Shaping an antibody against a Vibrio EscE/YscE/SsaE family co-chaperone

The starting design is an antibody Fv that sits along a helical stretch of its target, a type III secretion needle protein co-chaperone of the EscE/YscE/SsaE family from Vibrio. All structures and binding effects here are computed predictions, not measurements.

Target: MATITELEDRLKADNHGQYKHELEALLELHILALSTRLKQGCEPDIYQRSQVQLDACLASKRVISTLWQRYHKASEQLFTAKS

Starting design: VH: QVQLQQSGPELVKPGASVKISCKASGYTLTISLMSWVKQRPGEGPEWIGRILPGLGETSSTGKFKDKATLTADKSSNTAYIHLSSLTSEDSAVYFCARMGAGLALSYWGQGTTLTVSS VL: DIQMTQSPASLSASVGEAVTITCRLSENIDSPLAWYQQKQGKSPQLLVYRASSLFEGVPSRFSGSGSGTQFSLKINSLQPEDFGTYYCQHADVLSLTFGGGTKLEIK

The predicted pose of the binder on its target:
């Protein structure tokens, strides 16, 4: 049985996406800073670590969005099947 | 429901200092980036800076570096802007606003009017 | 230093018309762009973030588009409550910059 974490609890309670948007703001600020560093160039070791960090931030954004949608969009009856 | 309630209007003399508060309700400040914005009559908004209250980290433009100090009190869920050495150029409405997705300002306080009279 | 040029500075239109406001950046940056509406005596209100995402509660007649150095806000069927001043905004690591504004008046 998976345990609910504080993050999952907060996202589940986040009916209007305000918490999700705050988490996304922090991640997007980091993404912008890392992208700027990679574009301007840096030493190879720093470049490699920065790329890993950037990929992690992008993945975290996807996870947060996916979890939020799972908790809040599933109750909307996604769809009315139409062709 | 997120609300940002700012302190009331201020009338001060040149050379004085003022501290404007922005109390948040409906969320906890810990991870929320909070911005402050200045708007003079007939002009567009001008970003002063932001604070991440959980860490106390701030960033502001060079124009406001020596004018404005941003702080927050986590226990009262309140952010503050301290404005020093006031001149008539500092007369404006000051807003607090939460940063959200896209680094946009998603929720705004009602504004605080500061008047610096000679 | 990113310069933002918002146009037109003012605009008059009739209820039911479509209007477009543009925001041009001095260089192509991969940064978020947002649009705000401000009515006199009120704080600005977010309409669009990430160039084209509509903020919660904003009517579907509003839409944002663009990339690179040019962005637009369109109002497809102008309503009486839409008059006011519109601002674009972009963000970088150290700052947020607002455009000069477009005052929209209803004929």
């Amino acid at each position: 049985m998976a345990t609910i974490t504080e993050l999952e609890d907060r996202l589940k309670a986040d009916n209007h996406g305000q918490y999700k948007h705050e988490l996304e703001a922090l991640l997007e600020l980091h993404i912008l800073a890392l992208s700027t560093r990679l574009k301007q160039g840096c030493e190879p070791d720093i470049y490699q670590r920065s790329q890993v960090q950037l990929d992690a931030c992008l993945a975290s954004k996807r996870v947060i969005s996916t979890l939020w949608q799972r908790y809040h969009k599933a109750s909307e009856q996604l769809f009315t099947a139409k062709s | 429901q997120v609300q940002l309630q700012q302190s009331g209007p201020e009338l001060v003399k040149p050379g004085a200092s003022v501290k404007i508060s922005c109390k948040a309700s409906g969320y906890t400040l810990t991870i929320s980036l909070m911005s402050w914005v200045k708007q003079r009559p007939g002009e567009g908004p001008e970003w002063i800076g932001r604070i991440l209250p959980g860490l106390g980290e701030t960033s502001s433009t060079g124009k406001f570096k020596d004018k404005a100090t941003l702080t927050a009190d986590k226990s009262s869920n309140t952010a503050y802007i301290h404005l020093s050495s006031l001149t008539s150029e500092d007369s404006a409405v000051y807003f607090c606003a939460r940063m959200g997705a896209g680094l946009a300002l998603s929720y705004w306080g009602q504004g605080t009017t500061l008047t610096v009279s000679s | 230093d990113i310069q933002m040029t918002q146009s037109p500075a003012s605009l008059s239109a009739s209820v039911g018309e479509a209007v477009t406001i543009t925001c041009r950046l001095s260089e192509n940056i991969d940064s978020p762009l947002a649009w705000y509406q401000q009515k006199q005596g009120k704080s600005p209100q977010l309409l669009v973030y990430r160039a084209s995402s509509l903020f919660e509660g904003v009517p579907s007649r509003f839409s944002g588009s663009g990339s690179g150095t040019q962005f637009s806000l369109k109002i497809n069927s102008l309503q009486p409550e839409d008059f006011g001043t519109y601002y674009c905004q972009h963000a970088d690591v150290l700052s947020l910059t607002f455009g000069g504004g477009t005052k929209l008046e209803i004929k």

Numbering is sequential along each chain. Antibody residues are labelled heavy-chain or light-chain, and the rest belong to the target.

The heavy chain covers Q18 to L29, with its third loop lying across H21, A25 and E28. The light chain reaches L32 and A33. Salt bridges join heavy-chain R98 to E22, light-chain R50 to E24 and E28, and light-chain D30 to K39. Each step modifies the best design so far, called the template.

The first step combines heavy-chain M99D and G100H. The methionine grazes E22 and A25, and the glycine grazes H21 and A25. The pair is computed to be strongly unfavorable. No reliable pose emerges, perhaps because aspartate brings negative charge near E22 or histidine crowds the helix.

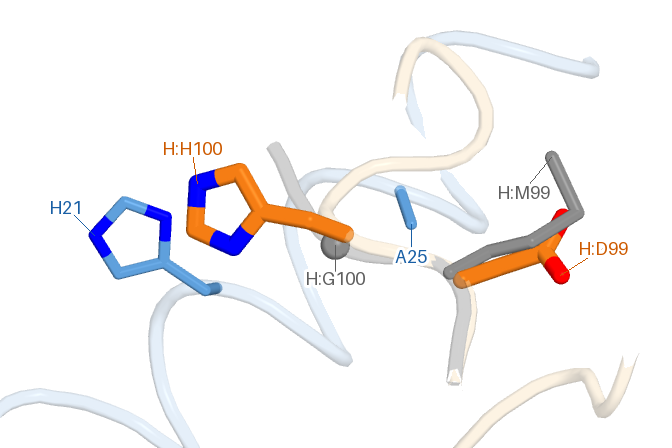
Heavy-chain M99D and G100H overlaid on the earlier pose near H21 and A25, with old side chains gray, new ones orange and target residues blue. Each close-up shows one of several predicted models, with close polar atoms joined by dashes; only those that persist from model to model count as bonds in the text.

Heavy-chain R50K and L103P come next. The arginine rests on L29, and the leucine on A25, E28 and L29. This variant scores far below the template, and its placement is uncertain. Proline may distort the loop and sacrifice a central nonpolar contact, though the shorter lysine could also contribute.

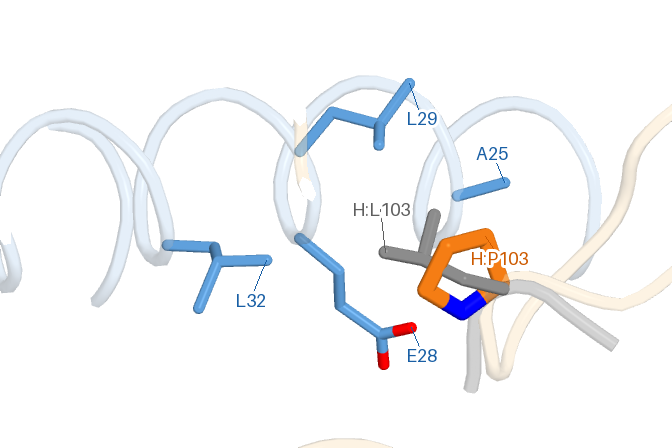
Heavy-chain L103P with A25, E28, L29 and L32.

Heavy-chain A101S adds a hydroxyl to a residue that lies against H21 and shares a backbone hydrogen bond with it. The modelled interaction is essentially unchanged, so the template stays. Serine touches and hydrogen bonds to both H21 and E24, but the bond between backbones disappears, possibly cancelling the gain.

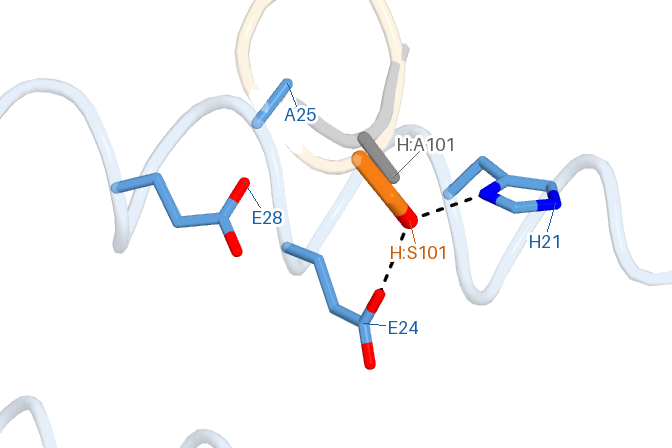
Heavy-chain A101S with H21, E24, A25 and E28.

Heavy-chain A101S is then paired with light-chain P32Y. The alanine contacts H21, while the proline has no lasting target contact. The pair is expected to help, and both substitutions enter the template. Tyrosine lays its ring against E28 and L32, and serine bonds to H21 and E24 with the backbone bond intact. Since serine alone made little difference, the added aromatic surface probably supplies the gain, alone or in concert with it.

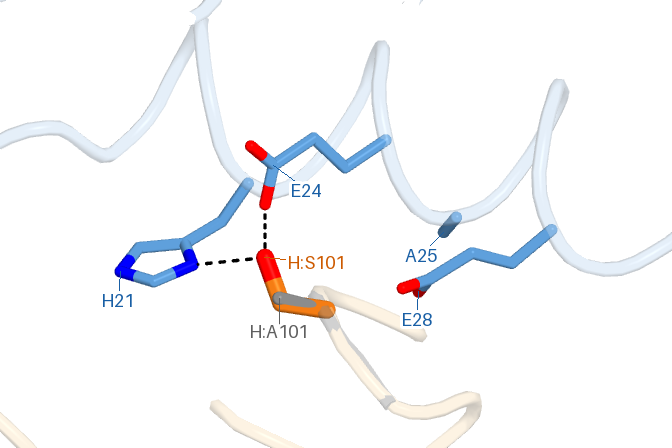
Heavy-chain A101S in the paired variant, with H21, E24, A25 and E28.

The next step makes heavy-chain L33Y and light-chain Y32N, replacing a leucine on A25 and L26 and the tyrosine on E28 and L32. The variant is less likely to bind, by the model. Asparagine keeps no steady contact, and the new tyrosine meets L26 and L29 but misses A25. Heavy-chain L103 also leaves A25, so lost packing at either site could be responsible.

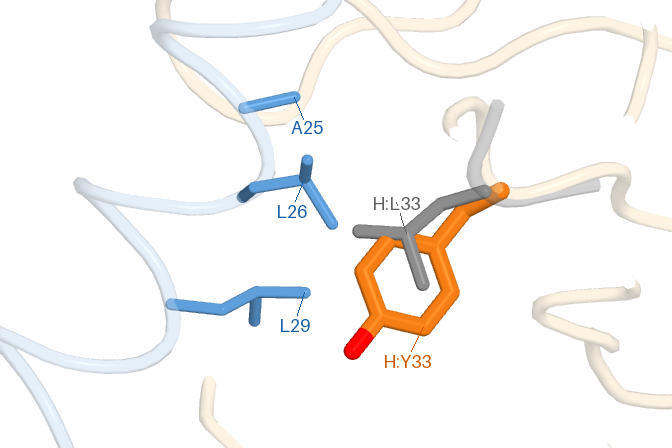
Heavy-chain L33Y with A25, L26 and L29.

Heavy-chain L103Y changes only the leucine that covers A25, E28 and L29. The modelled interaction gets much weaker. Tyrosine retains just E28, and the antibody shifts, losing contacts with Q18 and Y19. The ring is probably too bulky for the space leucine fills.

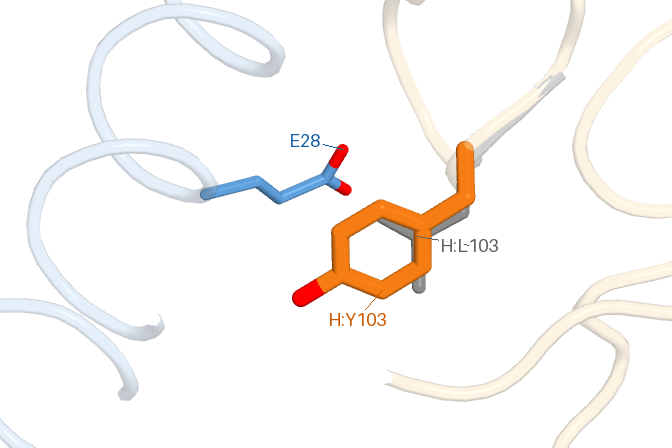
Heavy-chain L103Y near E28, with the old binder overlaid on the new pose.

Heavy-chain S106N is tried with light-chain V93P. The serine has no regular target partner, and the valine touches L32 and A33. The result scores above the template and replaces it. Proline keeps valine's contacts and extends to T36, asparagine brushes H21, and heavy-chain R98 gains a hydrogen bond to Q18. Proline may stiffen its loop in a useful shape, but neither substitution is tested alone.

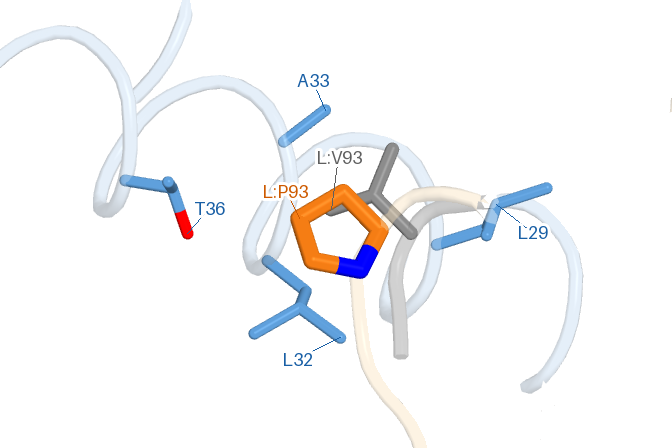
Light-chain V93P with L29, L32, A33 and T36.

Heavy-chain L33I moves the branch point of a side chain that now touches A25, L26 and L29. This is computed to be favorable and is carried forward. Isoleucine keeps A25 and L26 but releases L29. Nearby, heavy-chain Y27 gains E22 and heavy-chain I31 gains L23, while heavy-chain S32 and L52 lose contacts. The benefit seems to lie in how the whole loop settles.

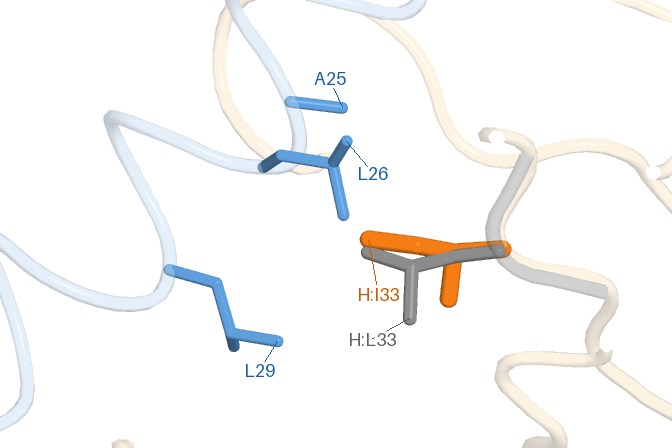
Heavy-chain L33I with A25, L26 and L29.

Heavy-chain I31N and light-chain L33F follow. The isoleucine lies on Y19, E22 and L23, whereas the leucine has no steady contact. The variant scores about level with the template and is not adopted. Asparagine only skims E22 and L26, phenylalanine stays off the target, and heavy-chain R98 loses its salt bridge to E22. The contacts do not explain why these losses cost so little.

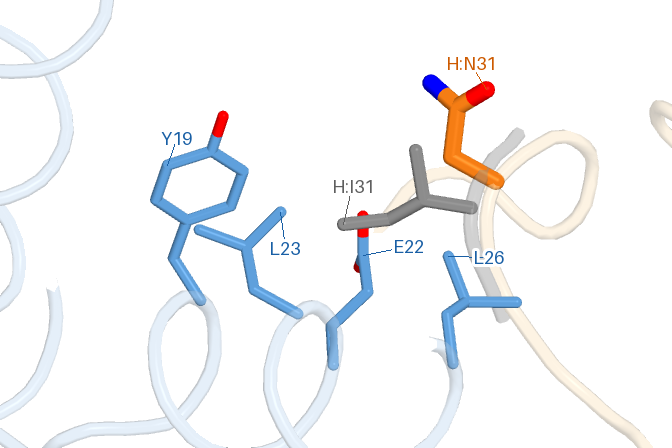
Heavy-chain I31N with Y19, E22, L23 and L26.

Heavy-chain G102R puts a long, positive side chain on a glycine whose backbone hydrogen bonds to E28. It is expected to hurt badly. The model finds no dependable pose. Although arginine complements glutamate in charge, this position probably needs glycine's small size or backbone freedom.

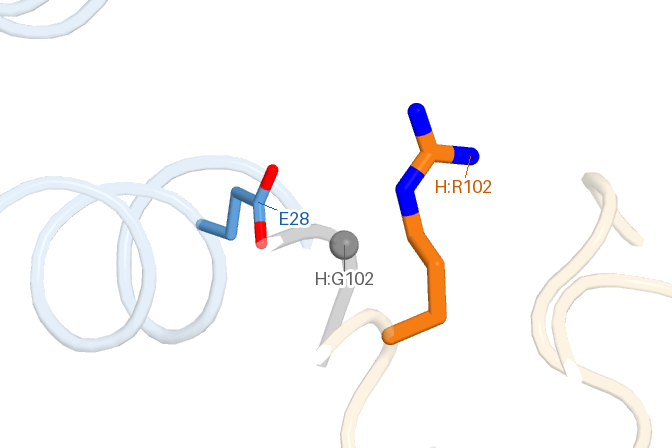
Heavy-chain G102R with E28.

Heavy-chain G100D is combined with light-chain D92G. The glycine lightly touches H21 and A25, and the aspartate lightly touches L32. By the model, this design is far less likely to bind. The new aspartate presses on H21, while neighboring heavy-chain S101 loses a hydrogen bond to H21 and its packing on E24. The new glycine still grazes L32. Crowding and added negative charge beside an acidic helix are plausible causes, though the light-chain loop may also loosen.

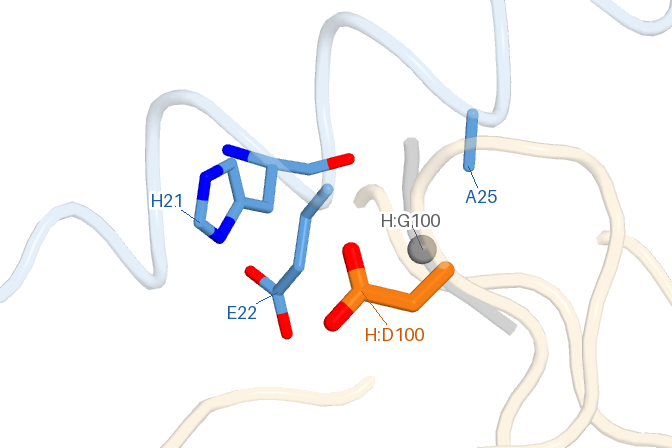
Heavy-chain G100D with H21, E22 and A25.

The following step joins heavy-chain L103F to light-chain P93I. The leucine now spans A25, E28, L29 and L32, and the proline covers L32, A33 and T36. The pair scores well below the template, by a large margin. No trustworthy pose is found. As with tyrosine, a ring may overfill the leucine's site, although removing proline could matter too.

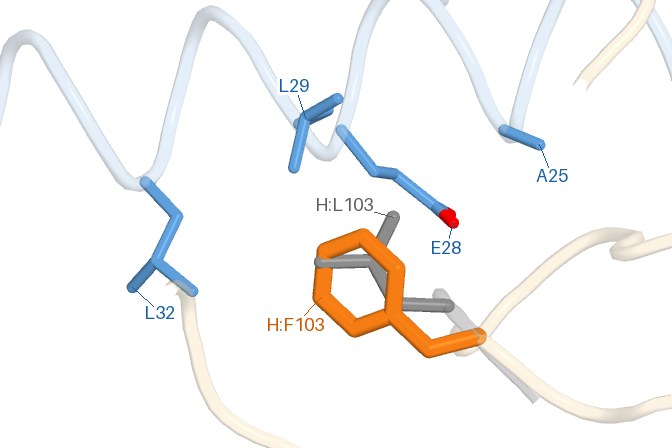
Heavy-chain L103F with A25, E28, L29 and L32.

Heavy-chain G100P and light-chain D30Q alter the glycine beside H21 and A25 and the aspartate paired with K39. Together they are computed to be highly unfavorable. The model cannot place the antibody with confidence. Proline restricts the backbone and neutral glutamine cannot form a salt bridge, so either may be at fault.

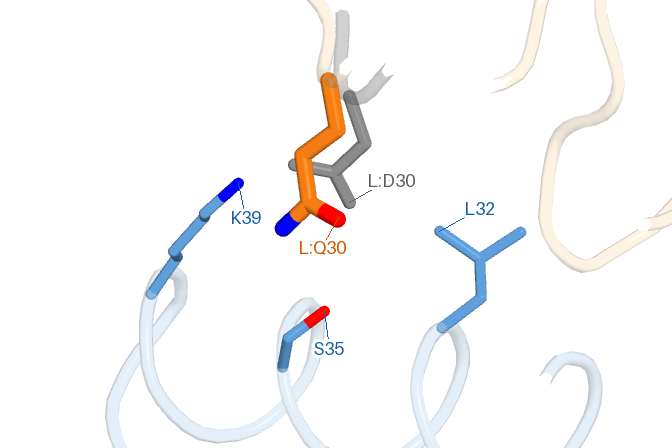
Light-chain D30Q overlaid on the earlier pose, with L32, S35 and K39.

Heavy-chain Y27L and Y107W replace one tyrosine that rests on E22 and another that touches and hydrogen bonds to Q18. Predicted binding hardly moves, and the template is retained. Both new residues only brush those partners. Fresh hydrogen bonds, from heavy-chain S32 to E22 and heavy-chain N106 to H21, may compensate.

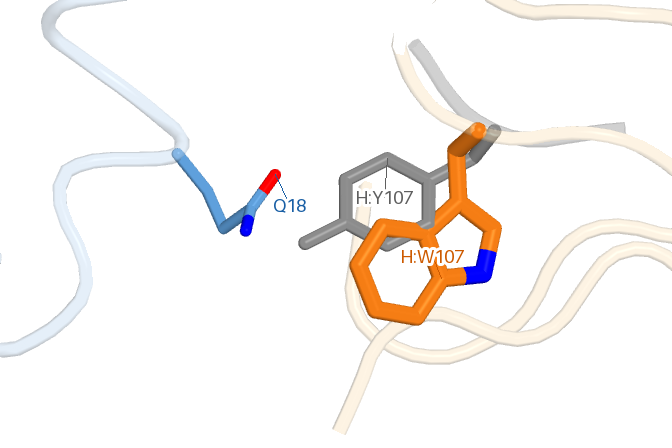
Heavy-chain Y107W with Q18.

Heavy-chain R98F and light-chain R50Y exchange arginines for aromatics. The first bonds to Q18 and pairs with E22, and the second pairs with E24 and E28, though it lies near the like-charged K61. The modelled interaction gets weaker. Phenylalanine scarcely reaches Q18 and E22, while tyrosine touches and hydrogen bonds to E28. Neutral rings apparently cannot make up for the lost salt bridges, even with the repulsion from K61 removed.

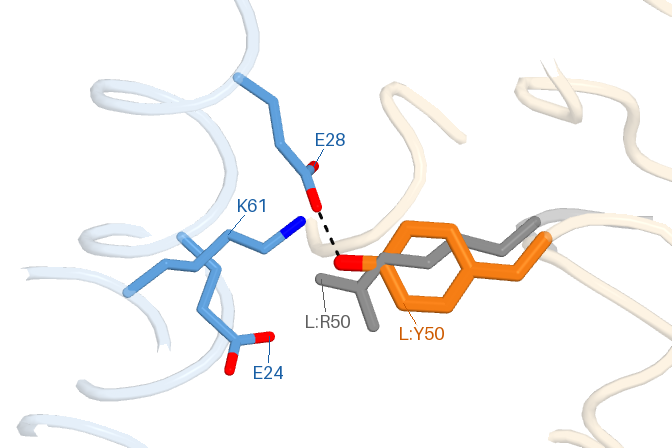
Light-chain R50Y with E24, E28 and K61.

Heavy-chain I33A and light-chain Y32P shrink the isoleucine on A25 and L26 and return the tyrosine on E28 and L32 to proline. This is expected to hurt greatly. The antibody adopts a different pose, with alanine grazing L29 and L32 and proline making no lasting contact. Together, the larger side chains probably help hold it in register.

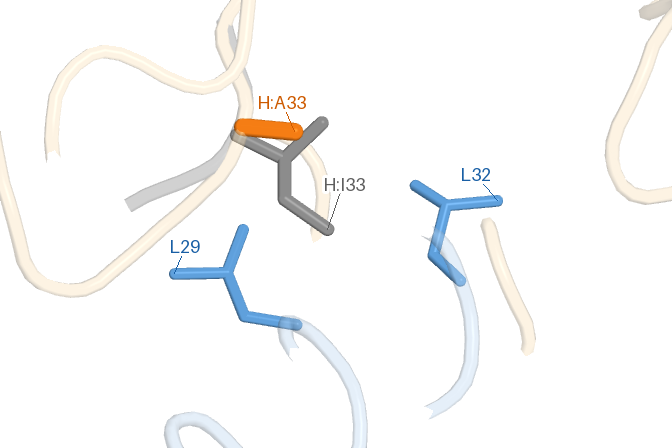
Heavy-chain I33A near L29 and L32, with the old binder overlaid on the new pose.

Heavy-chain M99I changes a methionine that just reaches A25. The substitution is computed to be about neutral and is left out. Isoleucine touches A25 just as lightly, and heavy-chain S101 loses its packing on E24. A marginal contact seems to leave room for either nonpolar side chain.

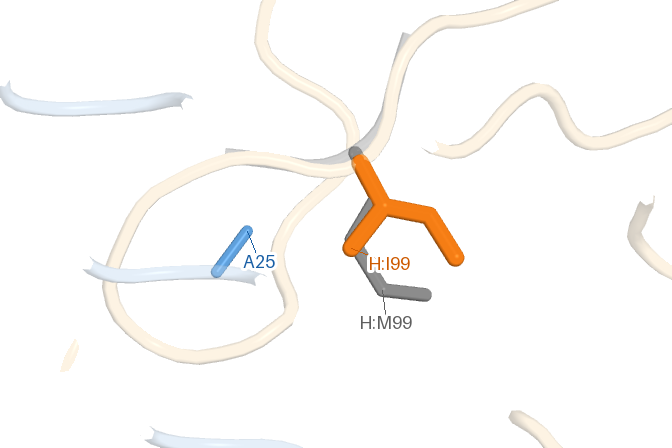
Heavy-chain M99I with A25.

The best design overall carries heavy-chain L33I, A101S and S106N with light-chain P32Y and V93P. It scores far above the start and has a confidently predicted interface.

Final design: VH: QVQLQQSGPELVKPGASVKISCKASGYTLTISIMSWVKQRPGEGPEWIGRILPGLGETSSTGKFKDKATLTADKSSNTAYIHLSSLTSEDSAVYFCARMGSGLALNYWGQGTTLTVSS VL: DIQMTQSPASLSASVGEAVTITCRLSENIDSYLAWYQQKQGKSPQLLVYRASSLFEGVPSRFSGSGSGTQFSLKINSLQPEDFGTYYCQHADPLSLTFGGGTKLEIK

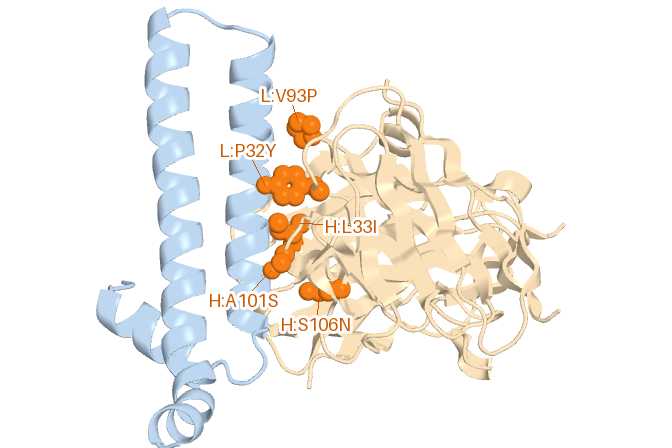
The final complex, with the target pale blue, the antibody pale orange and side chains that differ from the start as orange spheres.

The predictions favor close-fitting, nonpolar side chains over the target's A25, L26, L29 and L32. Heavy-chain position 103 does best with leucine, and heavy-chain position 33 with isoleucine. Light-chain position 32 suits a tyrosine against E28 and L32, and the best design sets light-chain P93 against L32, A33 and T36.

Around that patch, the model prefers complementary charge: heavy-chain R98 at E22, light-chain R50 at E24 and E28, and possibly light-chain D30 at K39, although these are never changed singly. Heavy-chain position 101 accepts alanine or serine beside H21, and heavy-chain positions 27, 31 and 107 appear more forgiving.

The changes predicted to be best avoided are rings at heavy-chain position 103, loss of the light-chain Y32 packing, and replacement of heavy-chain G102 or G100, though the evidence for the latter glycine comes only from paired substitutions. This target appears to want a compact third heavy-chain loop held close to its helix, with packing and salt bridges on either side.